User: The target is the dinitrogenase iron-molybdenum cofactor biosynthesis domain-containing protein from Methylotuvimicrobium alcaliphilum.

Target sequence: MTMKIAVASQNRKEVTGHTGRCRKFWIYRVEHESVTGKEILELTKEQSFHETSRLEPTPLDDINVLICGGIGDGLARRLAEKNIKVLVTKMIEPDLAIEAFLKGTLKTEPIEHHEHKH

Starting nanobody, numbered sequentially along the chain: QVQLVESGGGLVQAGGSLRLSCAASGRTSDLNTMGWFRQAPGKEREFVAAIQLILGRTYYADSVKGRFTISRDNAKNTVYLQMNSLKPEDTAVYYCAASENYDIDREGVGSYDYWGQGTQVTVSS

Computed backbone of the complex, before any changes:
Amino acid sequence: MTMKIAVASQNRKEVTGHTGRCRKFWIYRVEHESVTGKEILELTKEQSFHETSRLEPTPLDDINVLICGGIGDGLARRLAEKNIKVLVTKMIEPDLAIEAFLKGTLKTEPIEHHEHKH
Amino acid sequence: QVQLVESGGGLVQAGGSLRLSCAASGRTSDLNTMGWFRQAPGKEREFVAAIQLILGRTYYADSVKGRFTISRDNAKNTVYLQMNSLKPEDTAVYYCAASENYDIDREGVGSYDYWGQGTQVTVSS
Repeated sequence: MTMKIAVASQNRKEVTGHTGRCRKFWIYRVEHESVTGKEILELTKEQSFHETSRLEPTPLDDINVLICGGIGDGLARRLAEKNIKVLVTKMIEPDLAIEAFLKGTLKTEPIEHHEHKH
Repeated sequence: QVQLVESGGGLVQAGGSLRLSCAASGRTSDLNTMGWFRQAPGKEREFVAAIQLILGRTYYADSVKGRFTISRDNAKNTVYLQMNSLKPEDTAVYYCAASENYDIDREGVGSYDYWGQGTQVTVSS
């Protein structure tokens, strides 16, 4: 199994809680449940989720999983439409979050959903 | 808001096979684990099998290991339970369950947020 996992990390040290405006992501490549690569992906301001519509391609479109500290319902739905799984965590260190994810022990938080008015 | 619908239950002779399906609908992107529980008359609901939806890891109760196989089709938001070498002791209502949490006690009923209506499996001698 091969997958790419993005961790939102604006300061490159910690998991970021504001995914829509985040421009820096650690990209982990995973093969056979082991990390085989790690690189930083930096979006321009114009490429951020905040500045792009759901129809616009982004450099993150080929990831399988996004780990972040927080995400709005609209962006979460946008990512789900692209078959990107979103996990929200209070874990602080990106490497430790990936390790916990691969062990199946990552503690996650619910994504808050807003009902549309009738 | 997730709905689970089971299908595939029925009457089968001992030694036979059945395949259960559980289709999930609604906000299925929030789900991280799906599984099967069963409940025989007069007994508590017990764990049968579970699958972690991202990594594909599977977990089984000891009583079904080697006979039952859980699998998934993420594109269809569906999990399956292939039940082979069925015994009269497997007779129960089988329930599909799902959890939004990534790290859960997979055998615990309280770990699951959503439940199906159940499908009857009857294994005759």

Expert: Every structure and binding outcome here comes from computation rather than measurement.

User: Does the N32L/D103Y variant hold on to the target more tightly?

Expert: By prediction, yes, and it becomes the working design. Binder Asn32 hydrogen-bonds to target Lys85, whereas Leu32 makes a nonpolar contact with target Leu87. Binder Tyr103 gives up the aspartate's salt bridge to target Lys107 and lies against that lysine and Thr105. Added nonpolar contact may explain the gain, though neither mutation can be credited alone.

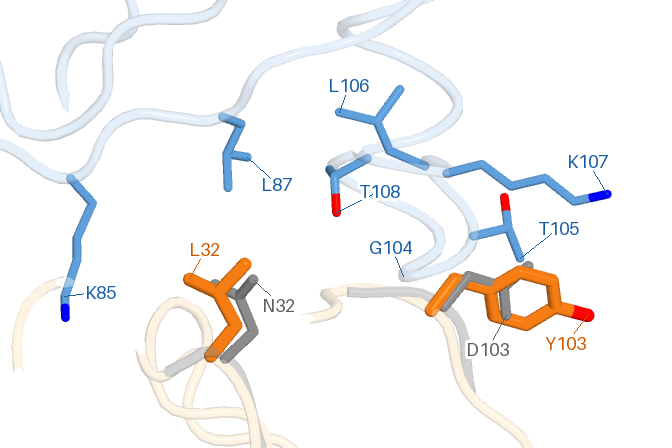
N32L/D103Y near target Lys85, Leu87, Thr105 and Lys107, with old side chains gray, new ones orange and target residues blue. The close-ups each come from a single predicted structure, whose polar contacts are dashed; a bond that most other predictions lack is treated as absent in the text.

User: Claim: the L31N variant is a better binder than the working design. Agree or disagree?

Expert: Disagree; it is predicted to bind worse, so Leu31 stays. The binder's backbone at this position hydrogen-bonds to target Lys85, which the asparagine only grazes. Leucine may help hold the CDR1 loop in a shape that allows the bond.

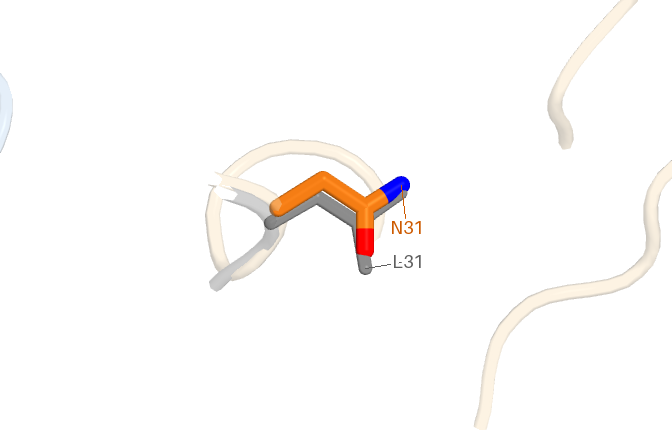
L31N, with no target residue near enough to be drawn.

User: Is the Y102K variant likely to gain or lose affinity?

Expert: Likely to lose a great deal, so it is dropped. Binder Tyr102, in CDR3, nestles among target Phe101, Gly104, Leu106 and Thr108, with hydrogen bonds to the Phe101 backbone and, through its own backbone, to Thr108. The lysine variant cannot be placed reliably on the target. A flexible, charged chain presumably cannot stand in for the ring.

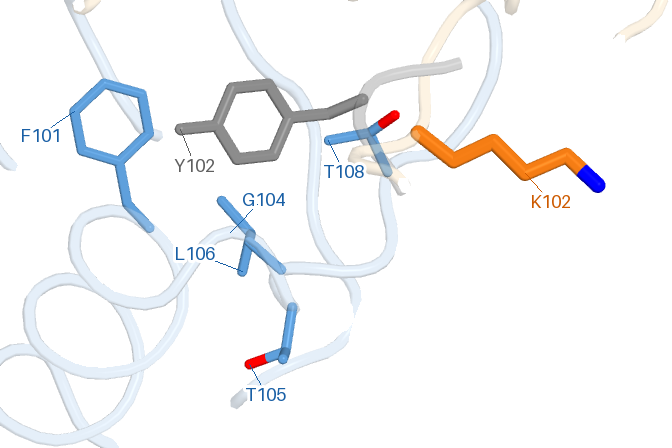
Y102K beside target Phe101, Gly104, Leu106 and Thr108.

User: Would R27Q/I54A be a gain or a loss for binding?

Expert: A large predicted loss, and the pair is set aside. Binder Arg27 leans on target His113 and hydrogen-bonds to it, while Gln27 finds no lasting partner. In CDR2, Ile54 touches target Lys85, Leu87 and Phe101, but Ala54 here reaches only Lys85. This trial cannot separate the effects of the two mutations.

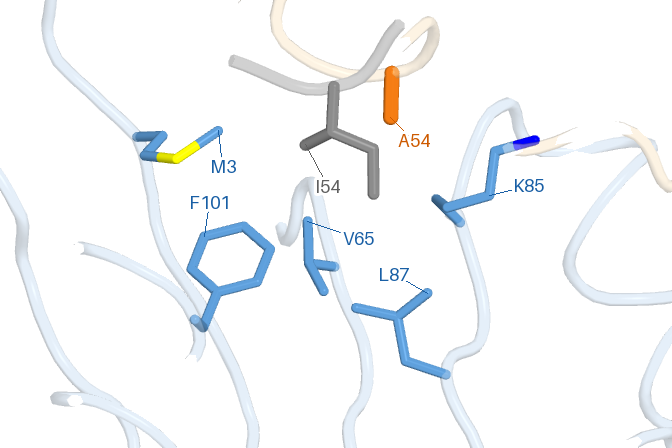
I54A near target Lys85, Leu87 and Phe101.

User: Does D30N tighten the grip on the target?

Expert: Seemingly not; the modelled grip stays similar, and Asp30 is retained. That binder aspartate touches and hydrogen-bonds to target His113, whereas asparagine just brushes target Ile111. The bond appears to be dispensable.

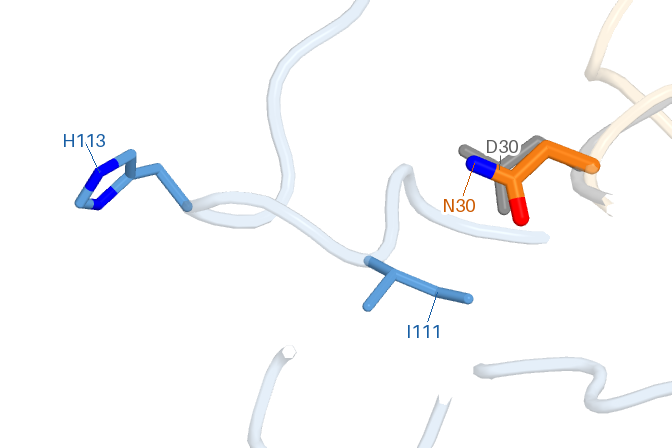
D30N beside target Ile111 and His113.

User: Claim: R27M improves on the working design. Agree or disagree?

Expert: Disagree; computed binding is worse, so Arg27 remains. Methionine removes a positive charge near target Arg77, but it also loses the contact with target His113. Hydrogen bonds from binder Ser29 to target Lys85 and from binder Asp30 to His113 go too, although Asp30 gains a salt bridge to Lys85. The arginine may help position CDR1 as a whole.

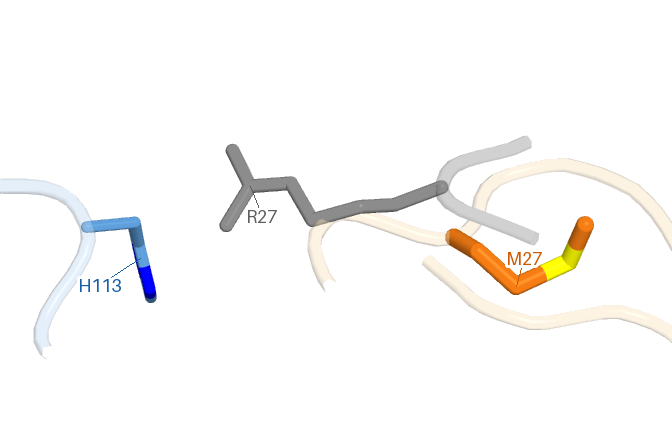
R27M beside target His113.

User: Assess whether R27Y/D30W is likely to gain or lose affinity.

Expert: Likely neither; affinity is expected to hold, and the working design is unchanged. Binder Tyr27 leaves target His113 to touch and hydrogen-bond to target Arg77. Binder Trp30 loses the aspartate's hydrogen bond but spreads over target Arg77, Ile111 and His113. The new aromatic contacts plausibly offset what is lost.

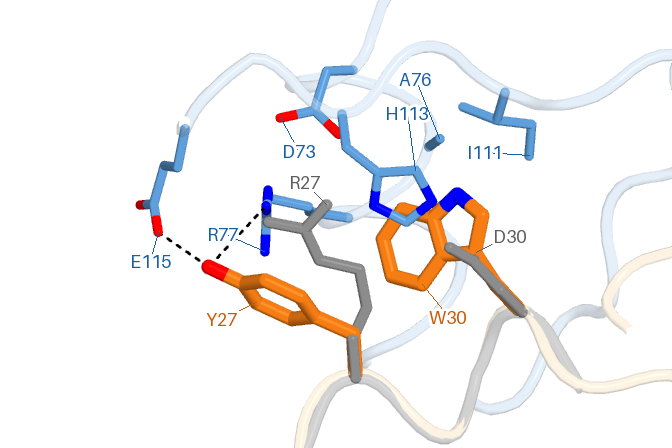
R27Y/D30W near target Arg77, Ile111 and His113.

User: Would L55V be a gain or a loss?

Expert: Neither one, by prediction, so Leu55 stays. This binder leucine meets a hydrophobic patch of target Met1, Met3, Phe101 and Leu102. The shorter valine keeps Met1 and Phe101, while binder Gln52 gains a hydrogen bond to the target's Gly104 backbone. The patch seems to tolerate a smaller nonpolar side chain.

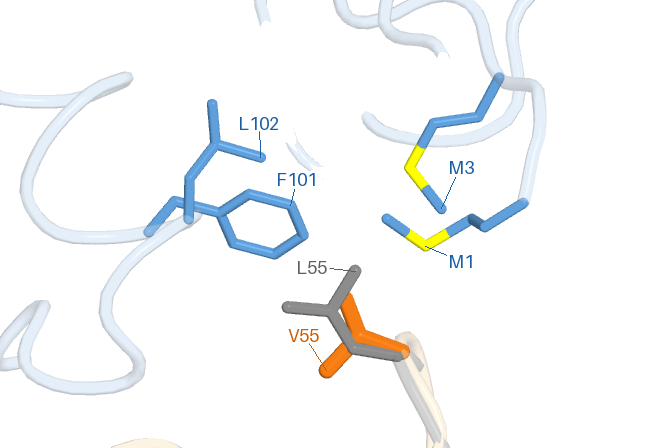
L55V with target Met1, Met3, Phe101 and Leu102.

User: Does the S29D/R57W variant hold on more tightly?

Expert: Seemingly not; its predicted grip loosens sharply, and it is discarded. Binder Ser29 has a backbone hydrogen bond to target Lys85 that Asp29 lacks. Binder Arg57 forms a salt bridge with target Glu33 and hydrogen-bonds to the target backbone at Leu102 and Lys103, whereas tryptophan simply rests against target Met3 and Leu102. Lost polar contacts at either site could be responsible.

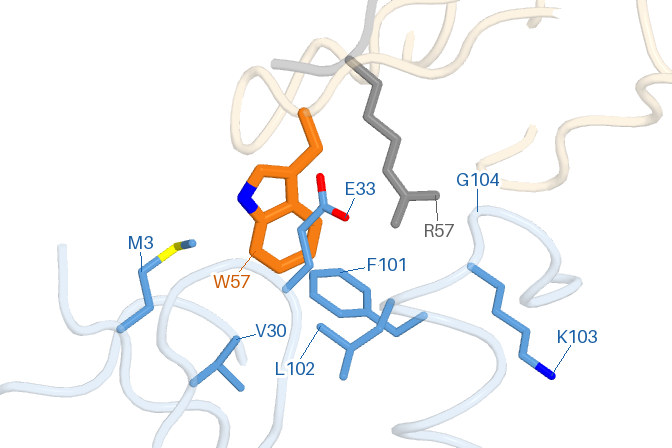
R57W near target Met3, Glu33, Leu102 and Lys103.

User: Claim: I54Y/R57S makes a better binder. Agree or disagree?

Expert: Disagree; it is modelled to bind worse, and neither mutation is kept. Binder Tyr54 trades target Leu87 for Val65 and hydrogen-bonds to the target's Asn64 backbone. Binder Ser57 makes no stable contact, forfeiting the arginine's salt bridge and hydrogen bonds, and binder Leu32 parts from Leu87. The gains apparently fall short of the losses.

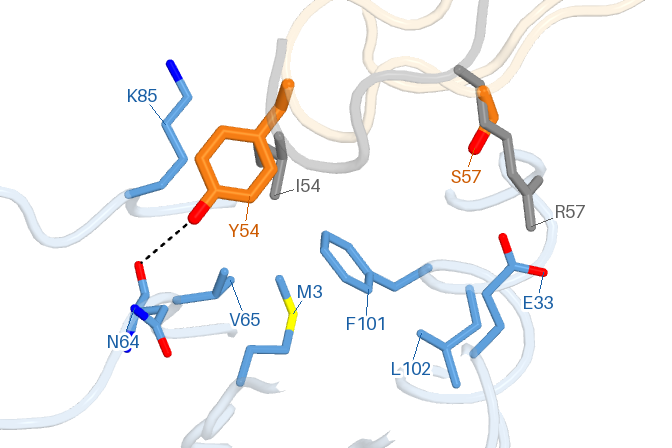
I54Y/R57S near target Glu33, Asn64, Val65, Lys85 and Phe101.

User: Is R57S alone likely to gain or lose affinity?

Expert: Likely to lose it, so the binder keeps Arg57. Serine is uncharged and probably too short to reach target Glu33 or the backbone at Leu102 and Lys103. Binder Arg27 also loses its hydrogen bond to target His113. R57S could thus account for the previous trial's loss without Tyr54 being harmful.

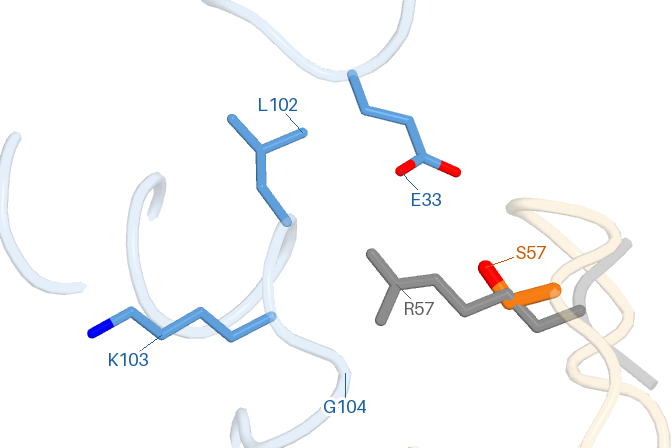
R57S beside target Glu33, Leu102, Lys103 and Gly104.

User: Would R27L/Y103T be a gain or a loss for binding?

Expert: A computed loss, leaving the working design as it is. Binder Leu27 only skims target His113 and cannot supply arginine's hydrogen bond. Binder Thr103 still touches target Thr105 and adds a hydrogen bond to the Leu106 backbone, but loses the ring's contact with target Lys107. Either mutation, or both, may carry the cost.

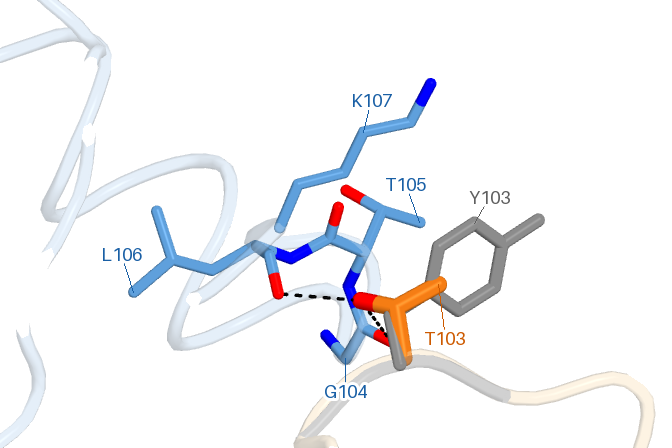
Y103T beside target Thr105, Leu106 and Lys107.

User: Does the N101Y variant grip the target more tightly?

Expert: The prediction says yes, and it becomes the working design. Binder Asn101, in CDR3, hardly reaches target Thr108, while tyrosine settles against target Pro110. Aromatic rings often pair well with proline, which may turn an underused position into a useful one.

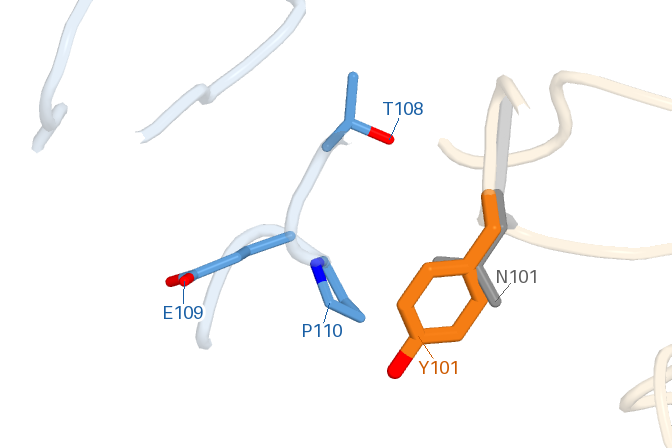
N101Y beside target Thr108, Glu109 and Pro110.

User: Claim: the R57L variant binds better than this new working design. Agree or disagree?

Expert: Disagree; it is expected to bind worse, and Arg57 stays. Leucine makes only glancing contact with target Leu102, Lys103 and Gly104, losing the salt bridge to Glu33 and the hydrogen bond to the Leu102 backbone. As with serine, the result suggests that this site needs arginine's reach, charge and hydrogen-bond donors.

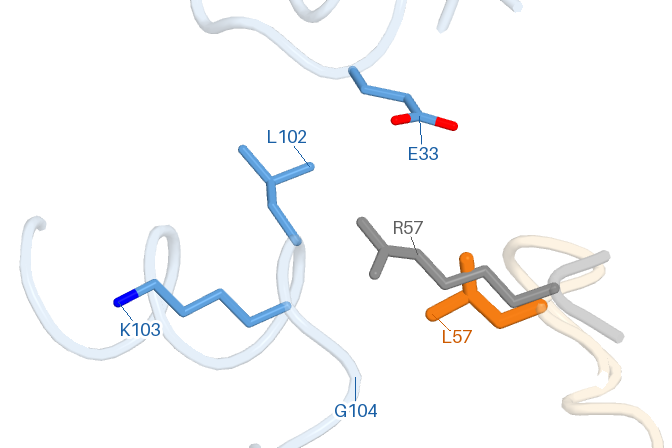
R57L near target Glu33, Leu102, Lys103 and Gly104.

User: Assess whether Y101E is likely to gain or lose affinity.

Expert: Likely to lose affinity, so binder Tyr101 is retained. Glutamate gives up target Pro110 and scarcely meets Thr108, much like the original asparagine. This supports the idea that the ring's contact with proline is what helps.

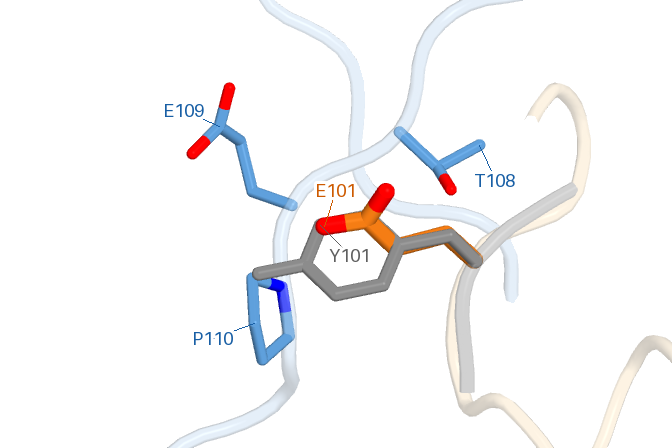
Y101E near target Thr108, Glu109 and Pro110.

User: Would I54A by itself be a gain or a loss?

Expert: A predicted gain, and it joins the working design. Binder Ala54 keeps target Lys85 and Phe101 but lets go of Leu87. Binder Tyr102 now meets that leucine, binder Leu53 reaches target Lys85, and binder Leu32 reaches target Thr108. Against this, binder Ser29 loses its bond to Lys85 and binder Leu55 leaves target Met3.

A smaller side chain may let neighboring residues settle closer. The earlier R27Q/I54A loss may therefore stem from Gln27, though that variant also lacks binder Tyr101, so the comparison is imperfect.

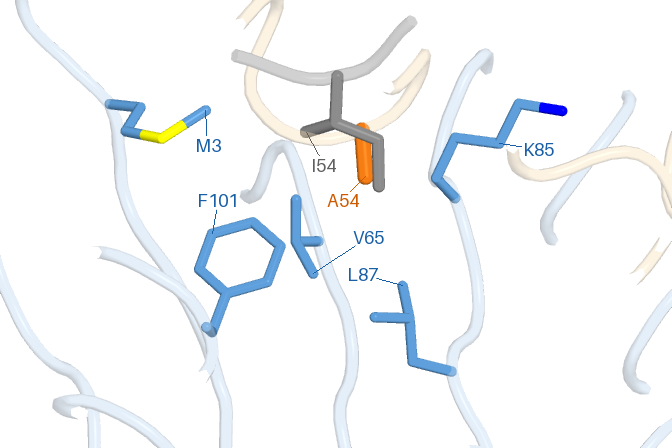
I54A with target Met3, Val65, Lys85, Leu87 and Phe101.

User: Which design comes out best overall?

Expert: The one carrying N32L/I54A/N101Y/D103Y. It is predicted to bind far better than the starting nanobody, and its interface is modelled with confidence.

Final sequence: QVQLVESGGGLVQAGGSLRLSCAASGRTSDLLTMGWFRQAPGKEREFVAAIQLALGRTYYADSVKGRFTISRDNAKNTVYLQMNSLKPEDTAVYYCAASEYYYIDREGVGSYDYWGQGTQVTVSS

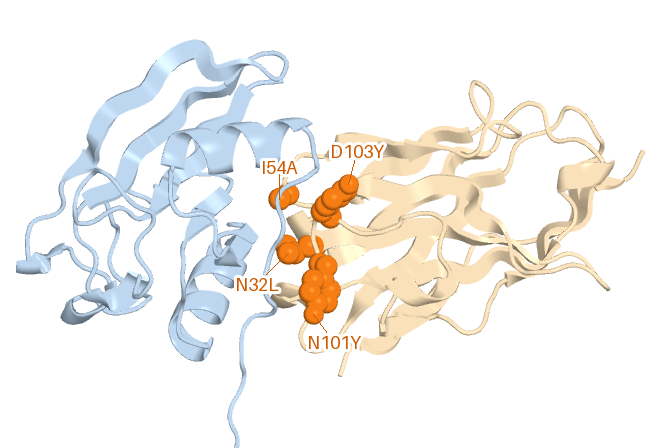
The whole final complex, with the target pale blue, the binder pale orange and the N32L/I54A/N101Y/D103Y side chains as orange spheres.

User: What does this target want from a binder?

Expert: The predictions favor an aromatic CDR3 laid along the target from Phe101 to Pro110. Binder Tyr102 appears to be the anchor, combining ring contacts with hydrogen bonds, and Tyr101 adds a contact with target Pro110. Binder Tyr103 against target Thr105 and Lys107, and binder Leu32 against target Leu87, are favored as a pair.

In CDR2, they favor a small alanine at 54, a nonpolar leucine or valine at 55, and arginine at 57 to reach target Glu33 and the Leu102 backbone. In CDR1, they favor Leu31, whose backbone bonds to target Lys85, and Arg27 against target His113. Binder position 30 is more forgiving: asparagine does about as well as aspartate, as does tryptophan when paired with Tyr27.

The binder changes they argue against are lysine at 102 above all, glutamate at 101, asparagine at 31, serine or leucine at 57, and removing Arg27 without compensating contacts.